Designing a nanobody against a NifU domain protein

The target is the NIF system FeS cluster assembly NifU C-terminal domain-containing protein from Burkholderiaceae.

Target sequence, possibly a single domain of the protein: MSAQLDDFRRALTPTREGLEAAGFDFEVSEVEGRMKLKVIAGAGACEDCLVPKSLFRDMAVAEIREAGLPERDFDIVYPVDGRRS

Starting nanobody, numbered sequentially along the chain: QVQLVESGGGLVQAGDSLRLSCAASGRTSSILGMGWFRQAPGKERERVASINWGDSETDYADSVKGRFTISRDNAKRTLYLQMNTLKPEDTAVYYCAAFEGVVFSYWGQGTQVTVSS

Predicted structure:
């Protein structure tokens, strides 16, 4: 069962559309063999209104499973993560 | 198409308990979870607690852990926040919120909680 990054992007369309409607951008990439799900805040986006990462992961896993794709490790990155020291 | 109405706010003394309720109506079958937010005067709105419908997993802000408990009734139409050992810094407008995706997108009108010392 071989899947490409674009297959995962397509499976995650409901998540992407929900984020974009709330003023976020959503990037799906592969870094060091791990899939990275990055949420980027646009102007005026409510960062604290994002669900906890555990719930985000559950929803993403469900969407991937529904598409018949193999489960992968995810790194989930929220806007606040880039501001932590 | 989802309406949320909070109740149970009021004026209490430090150390008291209050229980907030949130009645959900409309197309609630699409809701994947709910939570409570609060906003004190001059501060940003913050998430207080949330609960995932799927596995009943909960999440709490550090400032309320051990004092507040989020729950729902068996009919899945009412969300609760039990607030124990209240402190003056808990004074805020409390909002019920719901999500059907990765962002809280439905909001109630808010209910005022005031904790005097």
């Amino acid at each position: 069962m071989s899947a490409q990054l674009d297959d995962f992007r397509r499976a995650l369309t409901p998540t992407r559309e929900g984020l974009e409607a709330a003023g976020f951008d959503f990037e799906v990439s592969e870094v060091e063999g791990r899939m990275k799900l990055k949420v980027i805040a646009g102007a005026g986006a409510c960062e604290d209104c994002l669900v906890p990462k555990s719930l985000f992961r559950d929803m993403a896993v469900a969407e991937i499973r529904e598409a018949g794709l193999p489960e992968r490790d995810f790194d989930i990155v929220y806007p606040v993560d880039g501001r932590r020291s | 198409q989802v309406q949320l109405v909070e109740s149970g706010g009021g004026l209490v003394q430090a150390g008291d308990s209050l229980r907030l309720s949130c009645a959900a109506s409309g197309r609630t079958s699409s809701i994947l979870g709910m939570g409570w937010f609060r906003q004190a005067p001059g501060k940003e709105r913050e998430r207080v607690a949330s609960i995932n419908w799927g596995d009943s997993e909960t999440d709490y802000a550090d400032s309320v852990k051990g004092r507040f408990t989020i729950s729902r009734d068996n009919a899945k139409r009412t969300l609760y926040l039990q607030m124990n050992t209240l402190k003056p810094e808990d004074t805020a407008v409390y909002y019920c919120a719901a999500f059907e995706g990765v962002v809280f997108s439905y909001w109630g009108q808010g209910t005022q909680v005031t904790v005097s010392s």

All structures here are predictions, and each effect on binding is computed from them rather than measured.

Problem 1. The starting nanobody is the reference until a mutant improves on it. What happens when it takes Leu32Tyr in CDR1 and Phe104Leu in CDR3?

Solution. Computed binding goes down sharply, and the reference stands. Binder Leu32 normally rests against target Met59, while binder Phe104 lies against target Cys49 and Val51 and forms a backbone hydrogen bond with Cys49. The mutant cannot be placed reliably on the target. Either substitution could disturb these hydrophobic contacts.

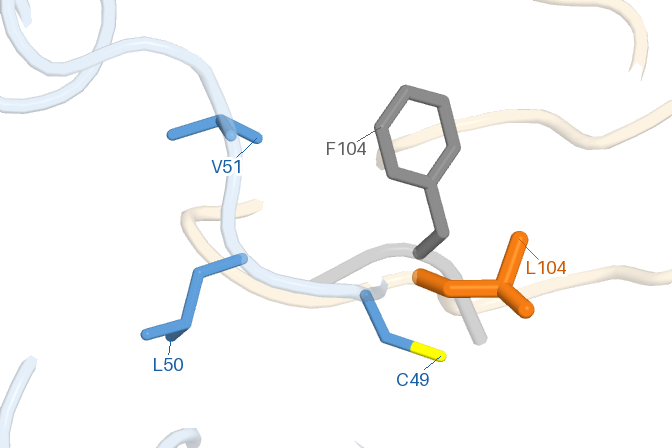
Phe104Leu is shown with the old side chain in gray, the new one in orange, and target Cys49, Leu50 and Val51 in blue. Each close-up shows one of several predicted models, with close polar atoms joined by dashes; only those that persist from model to model count as bonds in the text.

Problem 2. What is the effect of Val103Glu in CDR3?

Solution. It sends computed binding far down. The valine sits among target Leu19, Ala22 and Cys49, and with glutamate no dependable binding arrangement emerges. A likely reason is that a charged group must shed water to enter this nonpolar patch and finds little to compensate it.

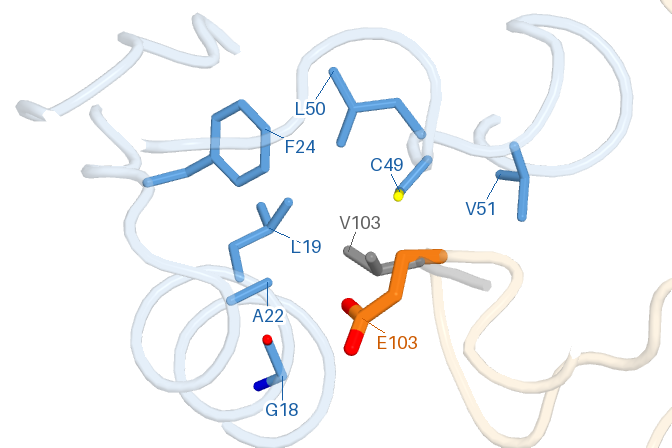
Val103Glu appears among target residues including Leu19, Ala22, Phe24 and Cys49.

Problem 3. How does the nanobody respond to Asp59Pro in CDR2 with Gly101Thr in CDR3?

Solution. Computed binding stays about level, so neither is kept. Binder Asp59 lies against target Pro52, whereas the new proline has no lasting partner. Binder Gly101 grazes target Val51 and Met59, and threonine adds only faint contact with target Pro14, Thr15 and Gly18. In this pairing, at least, position 101 can accept a side chain.

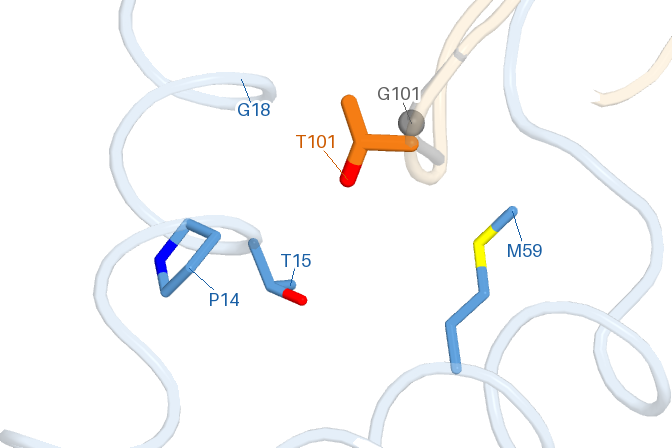
Gly101Thr is drawn beside target Pro14, Thr15, Gly18 and Met59.

Problem 4. What follows from Asn52Leu in CDR2 and Phe99Tyr in CDR3?

Solution. Computed binding drops a long way. Binder Asn52 sits against target Leu55, which the new leucine only brushes. Binder Phe99 meets target Val51, Leu55 and Met59, and tyrosine loses the contact with Met59. Looser packing along this target helix may contribute, though the substitutions cannot be judged separately.

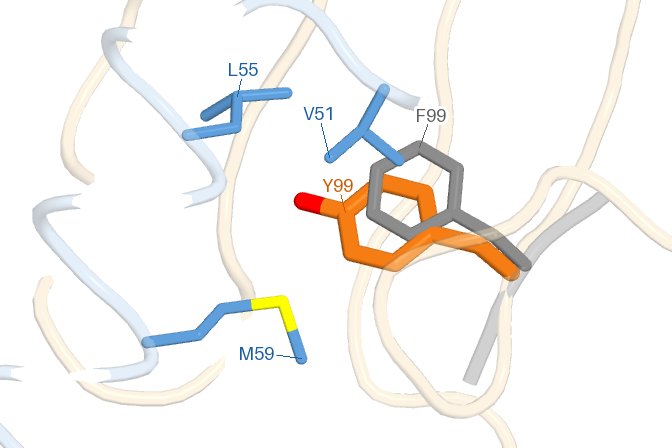
Phe99Tyr is shown with target Val51, Leu55 and Met59.

Problem 5. How does Asp59Ile in CDR2 compare with the reference?

Solution. Computed binding goes up, and this mutant becomes the reference. The contacts do not explain the gain: isoleucine touches target Pro52 more lightly than aspartate does, and binder Val102 loses its packing against target Val51. Removing a charge beside a nonpolar ring might help, but that is conjecture.

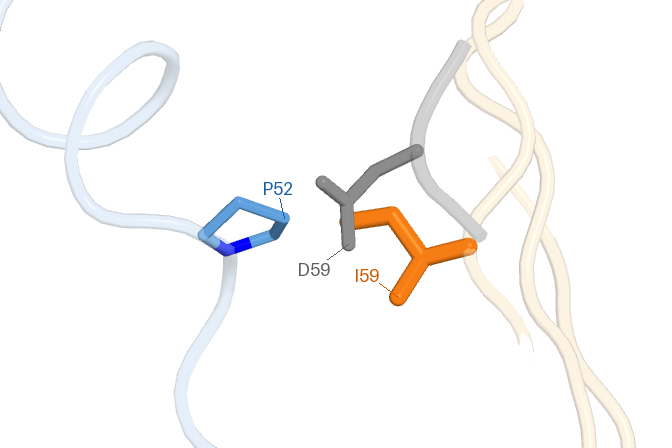
Asp59Ile appears next to target Pro52.

Problem 6. With Ile59 now in the binder, what does Glu57Thr in CDR2 do?

Solution. Computed binding hardly moves, and glutamate is retained. Neither side chain holds a consistent contact with the target, which probably explains why a shorter, uncharged residue makes so little difference.

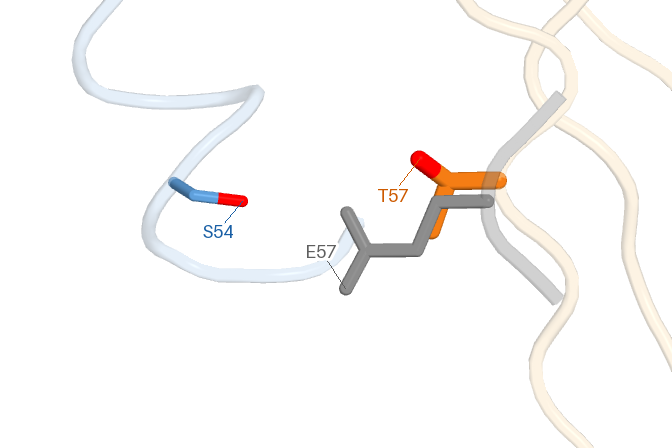
Glu57Thr is drawn with target Ser54.

Problem 7. What does Phe104Leu in CDR3 do on its own?

Solution. Computed binding goes down steeply. In the reference, binder Phe104 presses against target Cys49 and the two backbones share a hydrogen bond. With leucine, the nanobody's placement becomes uncertain. Leucine is also hydrophobic and has the same backbone groups, so the size or flatness of the aromatic ring appears to matter.

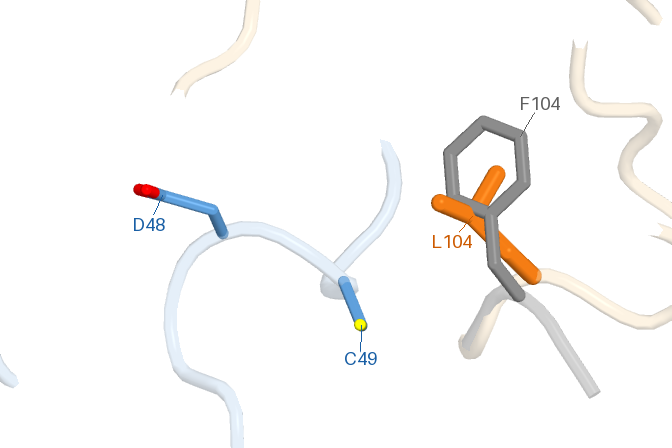
Phe104Leu is shown beside target Asp48 and Cys49.

Problem 8. Where does computed binding go with Ile59Leu in CDR2 and Val102Trp in CDR3?

Solution. It goes far down. Binder Ile59 only skims target Pro52, but binder Val102 nestles among target Thr15, Leu19, Phe56 and Met59, with its backbone hydrogen-bonded to that of target Val51. The mutant yields no trustworthy complex. Tryptophan may be too large for this pocket between helices, although Ile59Leu could share the blame.

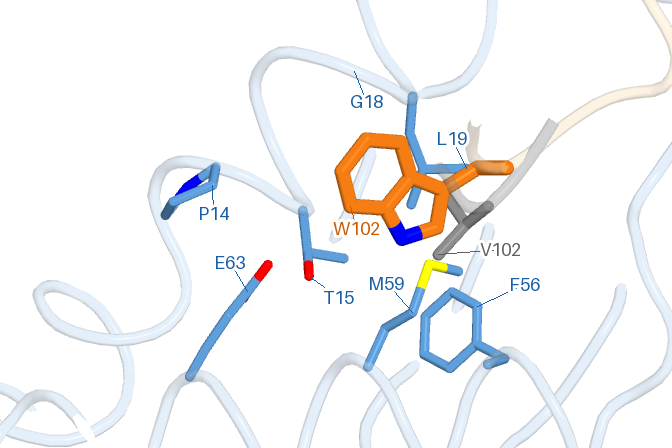
Val102Trp appears among target residues including Thr15, Leu19, Phe56 and Met59.

Problem 9. How does Gly101Pro in CDR3 fare?

Solution. The result is a large fall in computed binding. The glycine makes only glancing contact with target Val51 and Met59, yet the proline mutant has no well-defined place on the target. Since threonine is tolerated here in mutant 3, the trouble may be proline's restricted backbone, which could distort the neighboring binder residues 102 to 104.

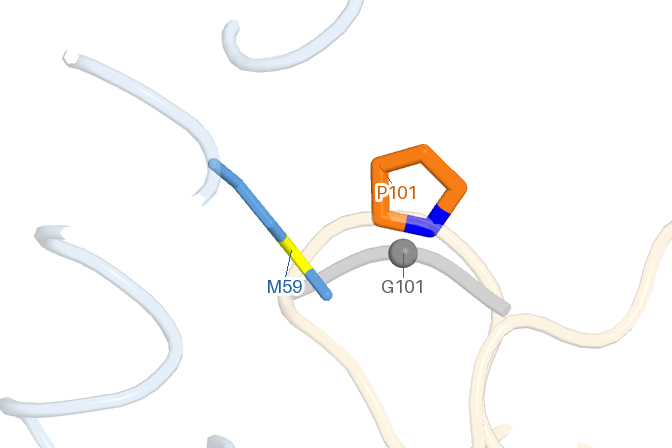
Gly101Pro is drawn next to target Met59.

Problem 10. What comes of combining Asn52Val in CDR2 with Phe104Val in CDR3?

Solution. Computed binding goes down heavily. Binder Val52 keeps the contact with target Leu55 and adds target Pro52, while binder Val104 preserves both the packing and the backbone hydrogen bond with target Cys49. Elsewhere, binder Leu32 and Val103 gain target Leu55 and Phe24 respectively, and binder Glu57 hydrogen-bonds to target Ser54. However, binder Phe99 loses target Met59, and binder Val102 loses target Thr15. These mixed shifts do not readily explain so large a drop, though removing the ring at 104 recalls mutant 7.

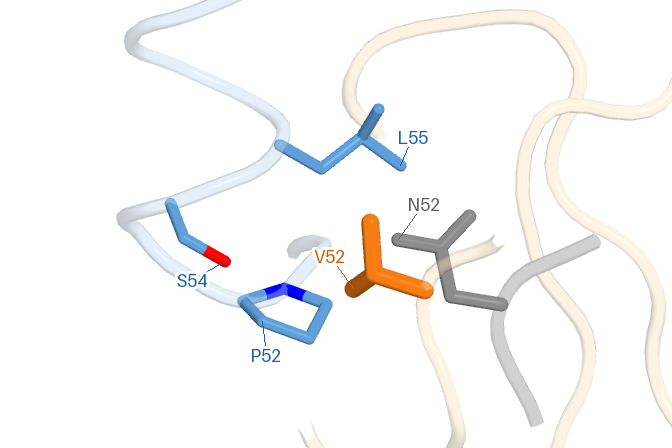
Asn52Val is shown with target Pro52, Ser54 and Leu55.

Problem 11. What happens with Ile59Phe in CDR2 and Phe99Leu in CDR3?

Solution. Computed binding ends up far below that of the reference. One substitution puts a large ring where binder Ile59 just reaches target Pro52. The other removes a ring lying against target Val51, Leu55 and Met59. The predicted complex is too uncertain to show which does the damage.

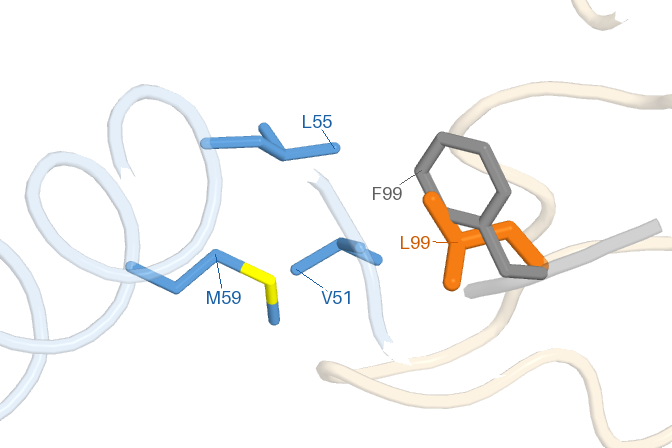
Phe99Leu appears beside target Val51, Leu55 and Met59.

Problem 12. How does a mutant with Glu57Tyr in CDR2 and Phe104Leu in CDR3 behave?

Solution. Its computed binding goes down sharply. Binder Glu57 has no stable target contact to lose, whereas binder Phe104 engages target Cys49, and no reliable arrangement is found once both are replaced. Phe104Leu alone is enough for such a loss in mutant 7, and the tyrosine does not rescue it.

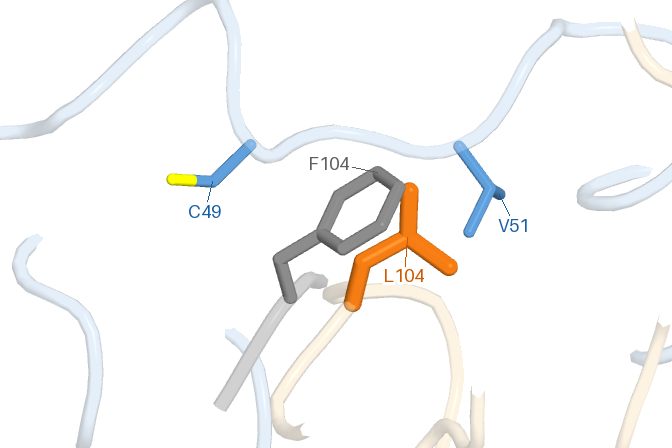
Phe104Leu is drawn with target Cys49 and Val51.

Problem 13. What do the adjacent CDR3 substitutions Gly101Trp and Val102Trp do?

Solution. Together they drive computed binding far down. Binder Gly101 lightly touches target Val51 and Met59, and binder Val102 already occupies the pocket lined by target Thr15, Leu19, Phe56 and Met59. Two bulky rings plausibly overcrowd this area, but the mutant's position is too doubtful to confirm a clash.

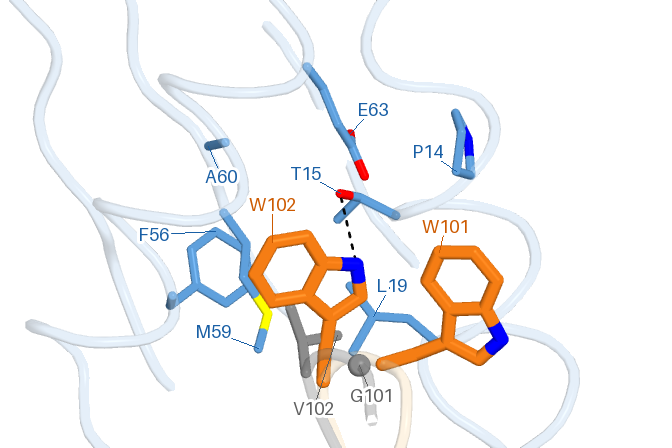
Gly101Trp and Val102Trp are shown with target residues including Thr15, Leu19, Phe56 and Met59.

Problem 14. What is the outcome of Phe99Ile with Gly101Ser, both in CDR3?

Solution. Computed binding falls steeply. Isoleucine puts a branched side chain in place of the flat ring that meets target Val51, Leu55 and Met59. Serine adds a polar group where glycine scarcely reaches the target. Either might reshape the loop, but there is no convincing complex from which to read new contacts.

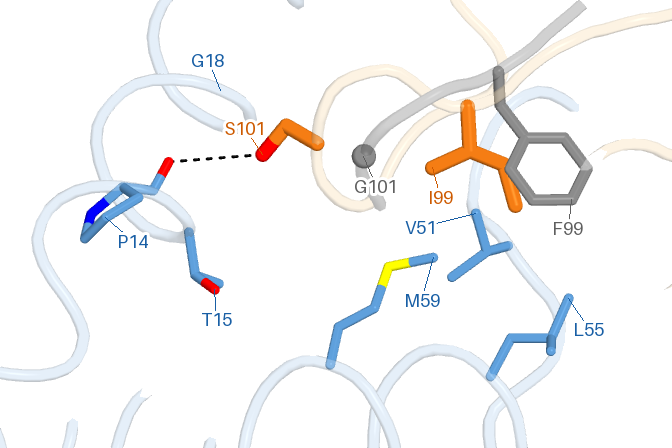
Phe99Ile and Gly101Ser appear with target residues including Thr15, Val51, Leu55 and Met59.

Problem 15. What results from Asn52Trp and Ile59Val, both in CDR2?

Solution. Computed binding goes down. Binder position 52 trades target Leu55 for target Asp58 and Met59, binder Val59 settles against target Pro52 and Leu55, and binder Glu57 gains a hydrogen bond to target Ser54. In the binder's framework, Phe37 loses target Asp48 and Cys49, and Arg47 loses its backbone hydrogen bond with target Asp48. Binder Glu44 and Asp55 also come near target Asp48 and Asp58 respectively. The lost framework contacts and the repulsion between acids may outweigh the gains.

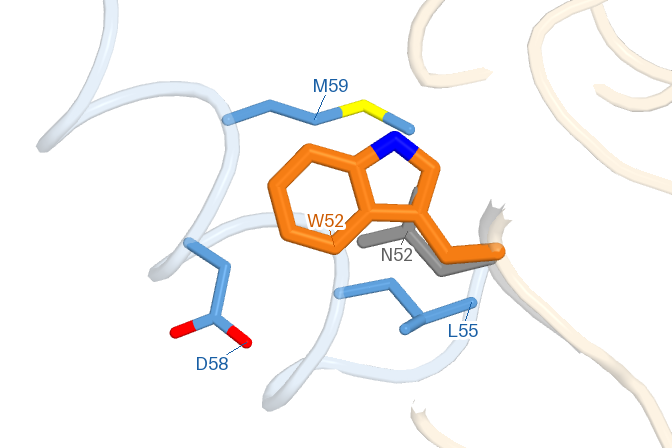
Asn52Trp is shown near target Leu55, Asp58 and Met59, with the old binder overlaid on the new pose.

Problem 16. What is the effect of Phe99Ala with Val102Pro, both in CDR3?

Solution. Computed binding goes up, and both substitutions enter the reference. Binder Ala99 gives up target Leu55 and Met59 and only grazes target Val51. Binder Pro102 keeps valine's contacts with target Thr15, Leu19, Phe56 and Met59, adds target Gly18, and retains the backbone hydrogen bond with target Val51. Binder Phe104 regains target Val51, though binder Asp55 approaches the like-charged target Asp58. Proline may fit the pocket snugly and stiffen the loop while alanine leaves it room to settle, but neither can be credited alone.

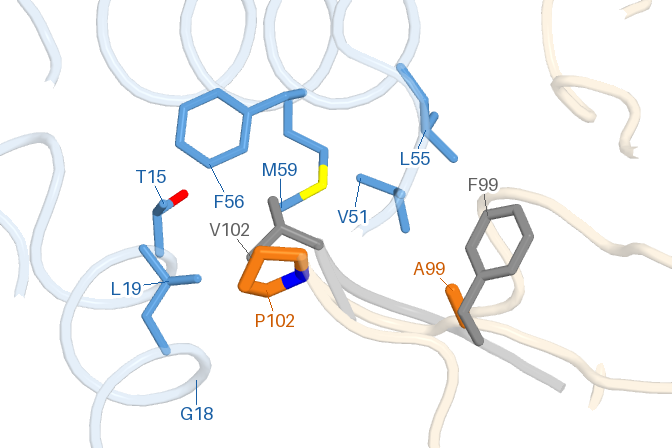
Phe99Ala and Val102Pro are drawn with target Thr15, Gly18, Leu19, Val51, Leu55, Phe56 and Met59.

Problem 17. How does this reference respond to Trp53Val and Ile59Asp in CDR2?

Solution. Computed binding rises, and the mutant becomes the reference. Neither tryptophan nor valine at binder position 53 has a persistent target contact. Binder Ile59 by now rests against target Pro52, which the restored aspartate only brushes, so these contacts leave the gain unexplained. Isoleucine beats aspartate in mutant 5, suggesting either an indirect benefit from Trp53Val or a changed preference at 59.

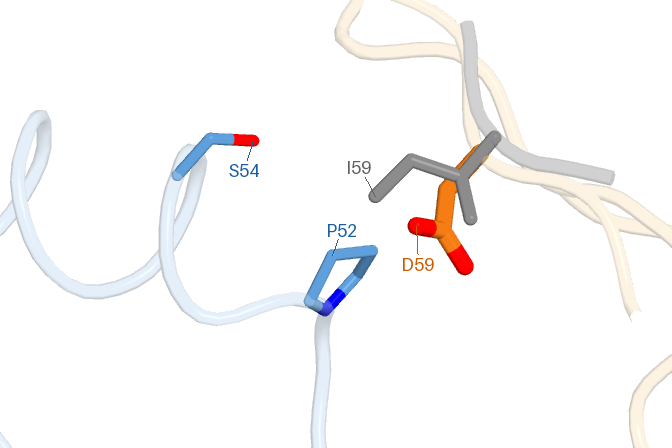
Ile59Asp appears beside target Pro52 and Ser54.

Mutant 17 is the best design overall, with computed binding far above the start and a confidently predicted interface. Because position 59 is back to aspartate, its net substitutions are Trp53Val, Phe99Ala and Val102Pro.

Final nanobody: QVQLVESGGGLVQAGDSLRLSCAASGRTSSILGMGWFRQAPGKERERVASINVGDSETDYADSVKGRFTISRDNAKRTLYLQMNTLKPEDTAVYYCAAAEGPVFSYWGQGTQVTVSS

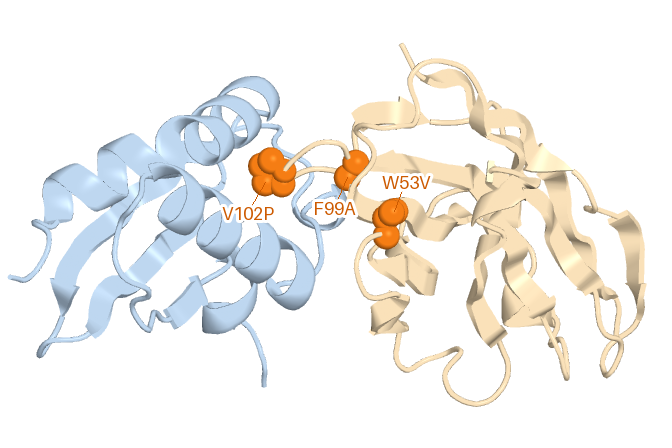
The final complex is shown with the target in pale blue, the binder in pale orange, and the side chains that differ from the start as orange spheres.

The predictions favor a binder whose CDR3 positions 102 to 104 combine hydrophobic packing with backbone hydrogen bonds to target Val51 and Cys49. Position 102 suits a compact nonpolar residue in the pocket formed by target Thr15, Gly18, Leu19, Phe56 and Met59, and proline paired with alanine at binder position 99 does best. Position 103 suits a small hydrophobic side chain such as valine, against target Ala22, Phe24 and Cys49. Position 104 favors phenylalanine, which ends up against target Val51 and Pro52.

Around this core, the favored design keeps binder Leu32 on target Met59 and the binder's aromatic Phe37 and Trp107 on target Cys49. Binder Arg47 hydrogen-bonds to the backbone of target Leu50, and binder Asn52 to target Ser54. Binder positions 53, 57 and 59 allow some variation.

The clearest things to avoid in the binder, each predicted to be costly alone, are proline at 101, glutamate at 103 and leucine at 104. Tryptophan at 102 and hydrophobic replacements for Asn52 also look unfavorable, though that evidence comes only from paired substitutions.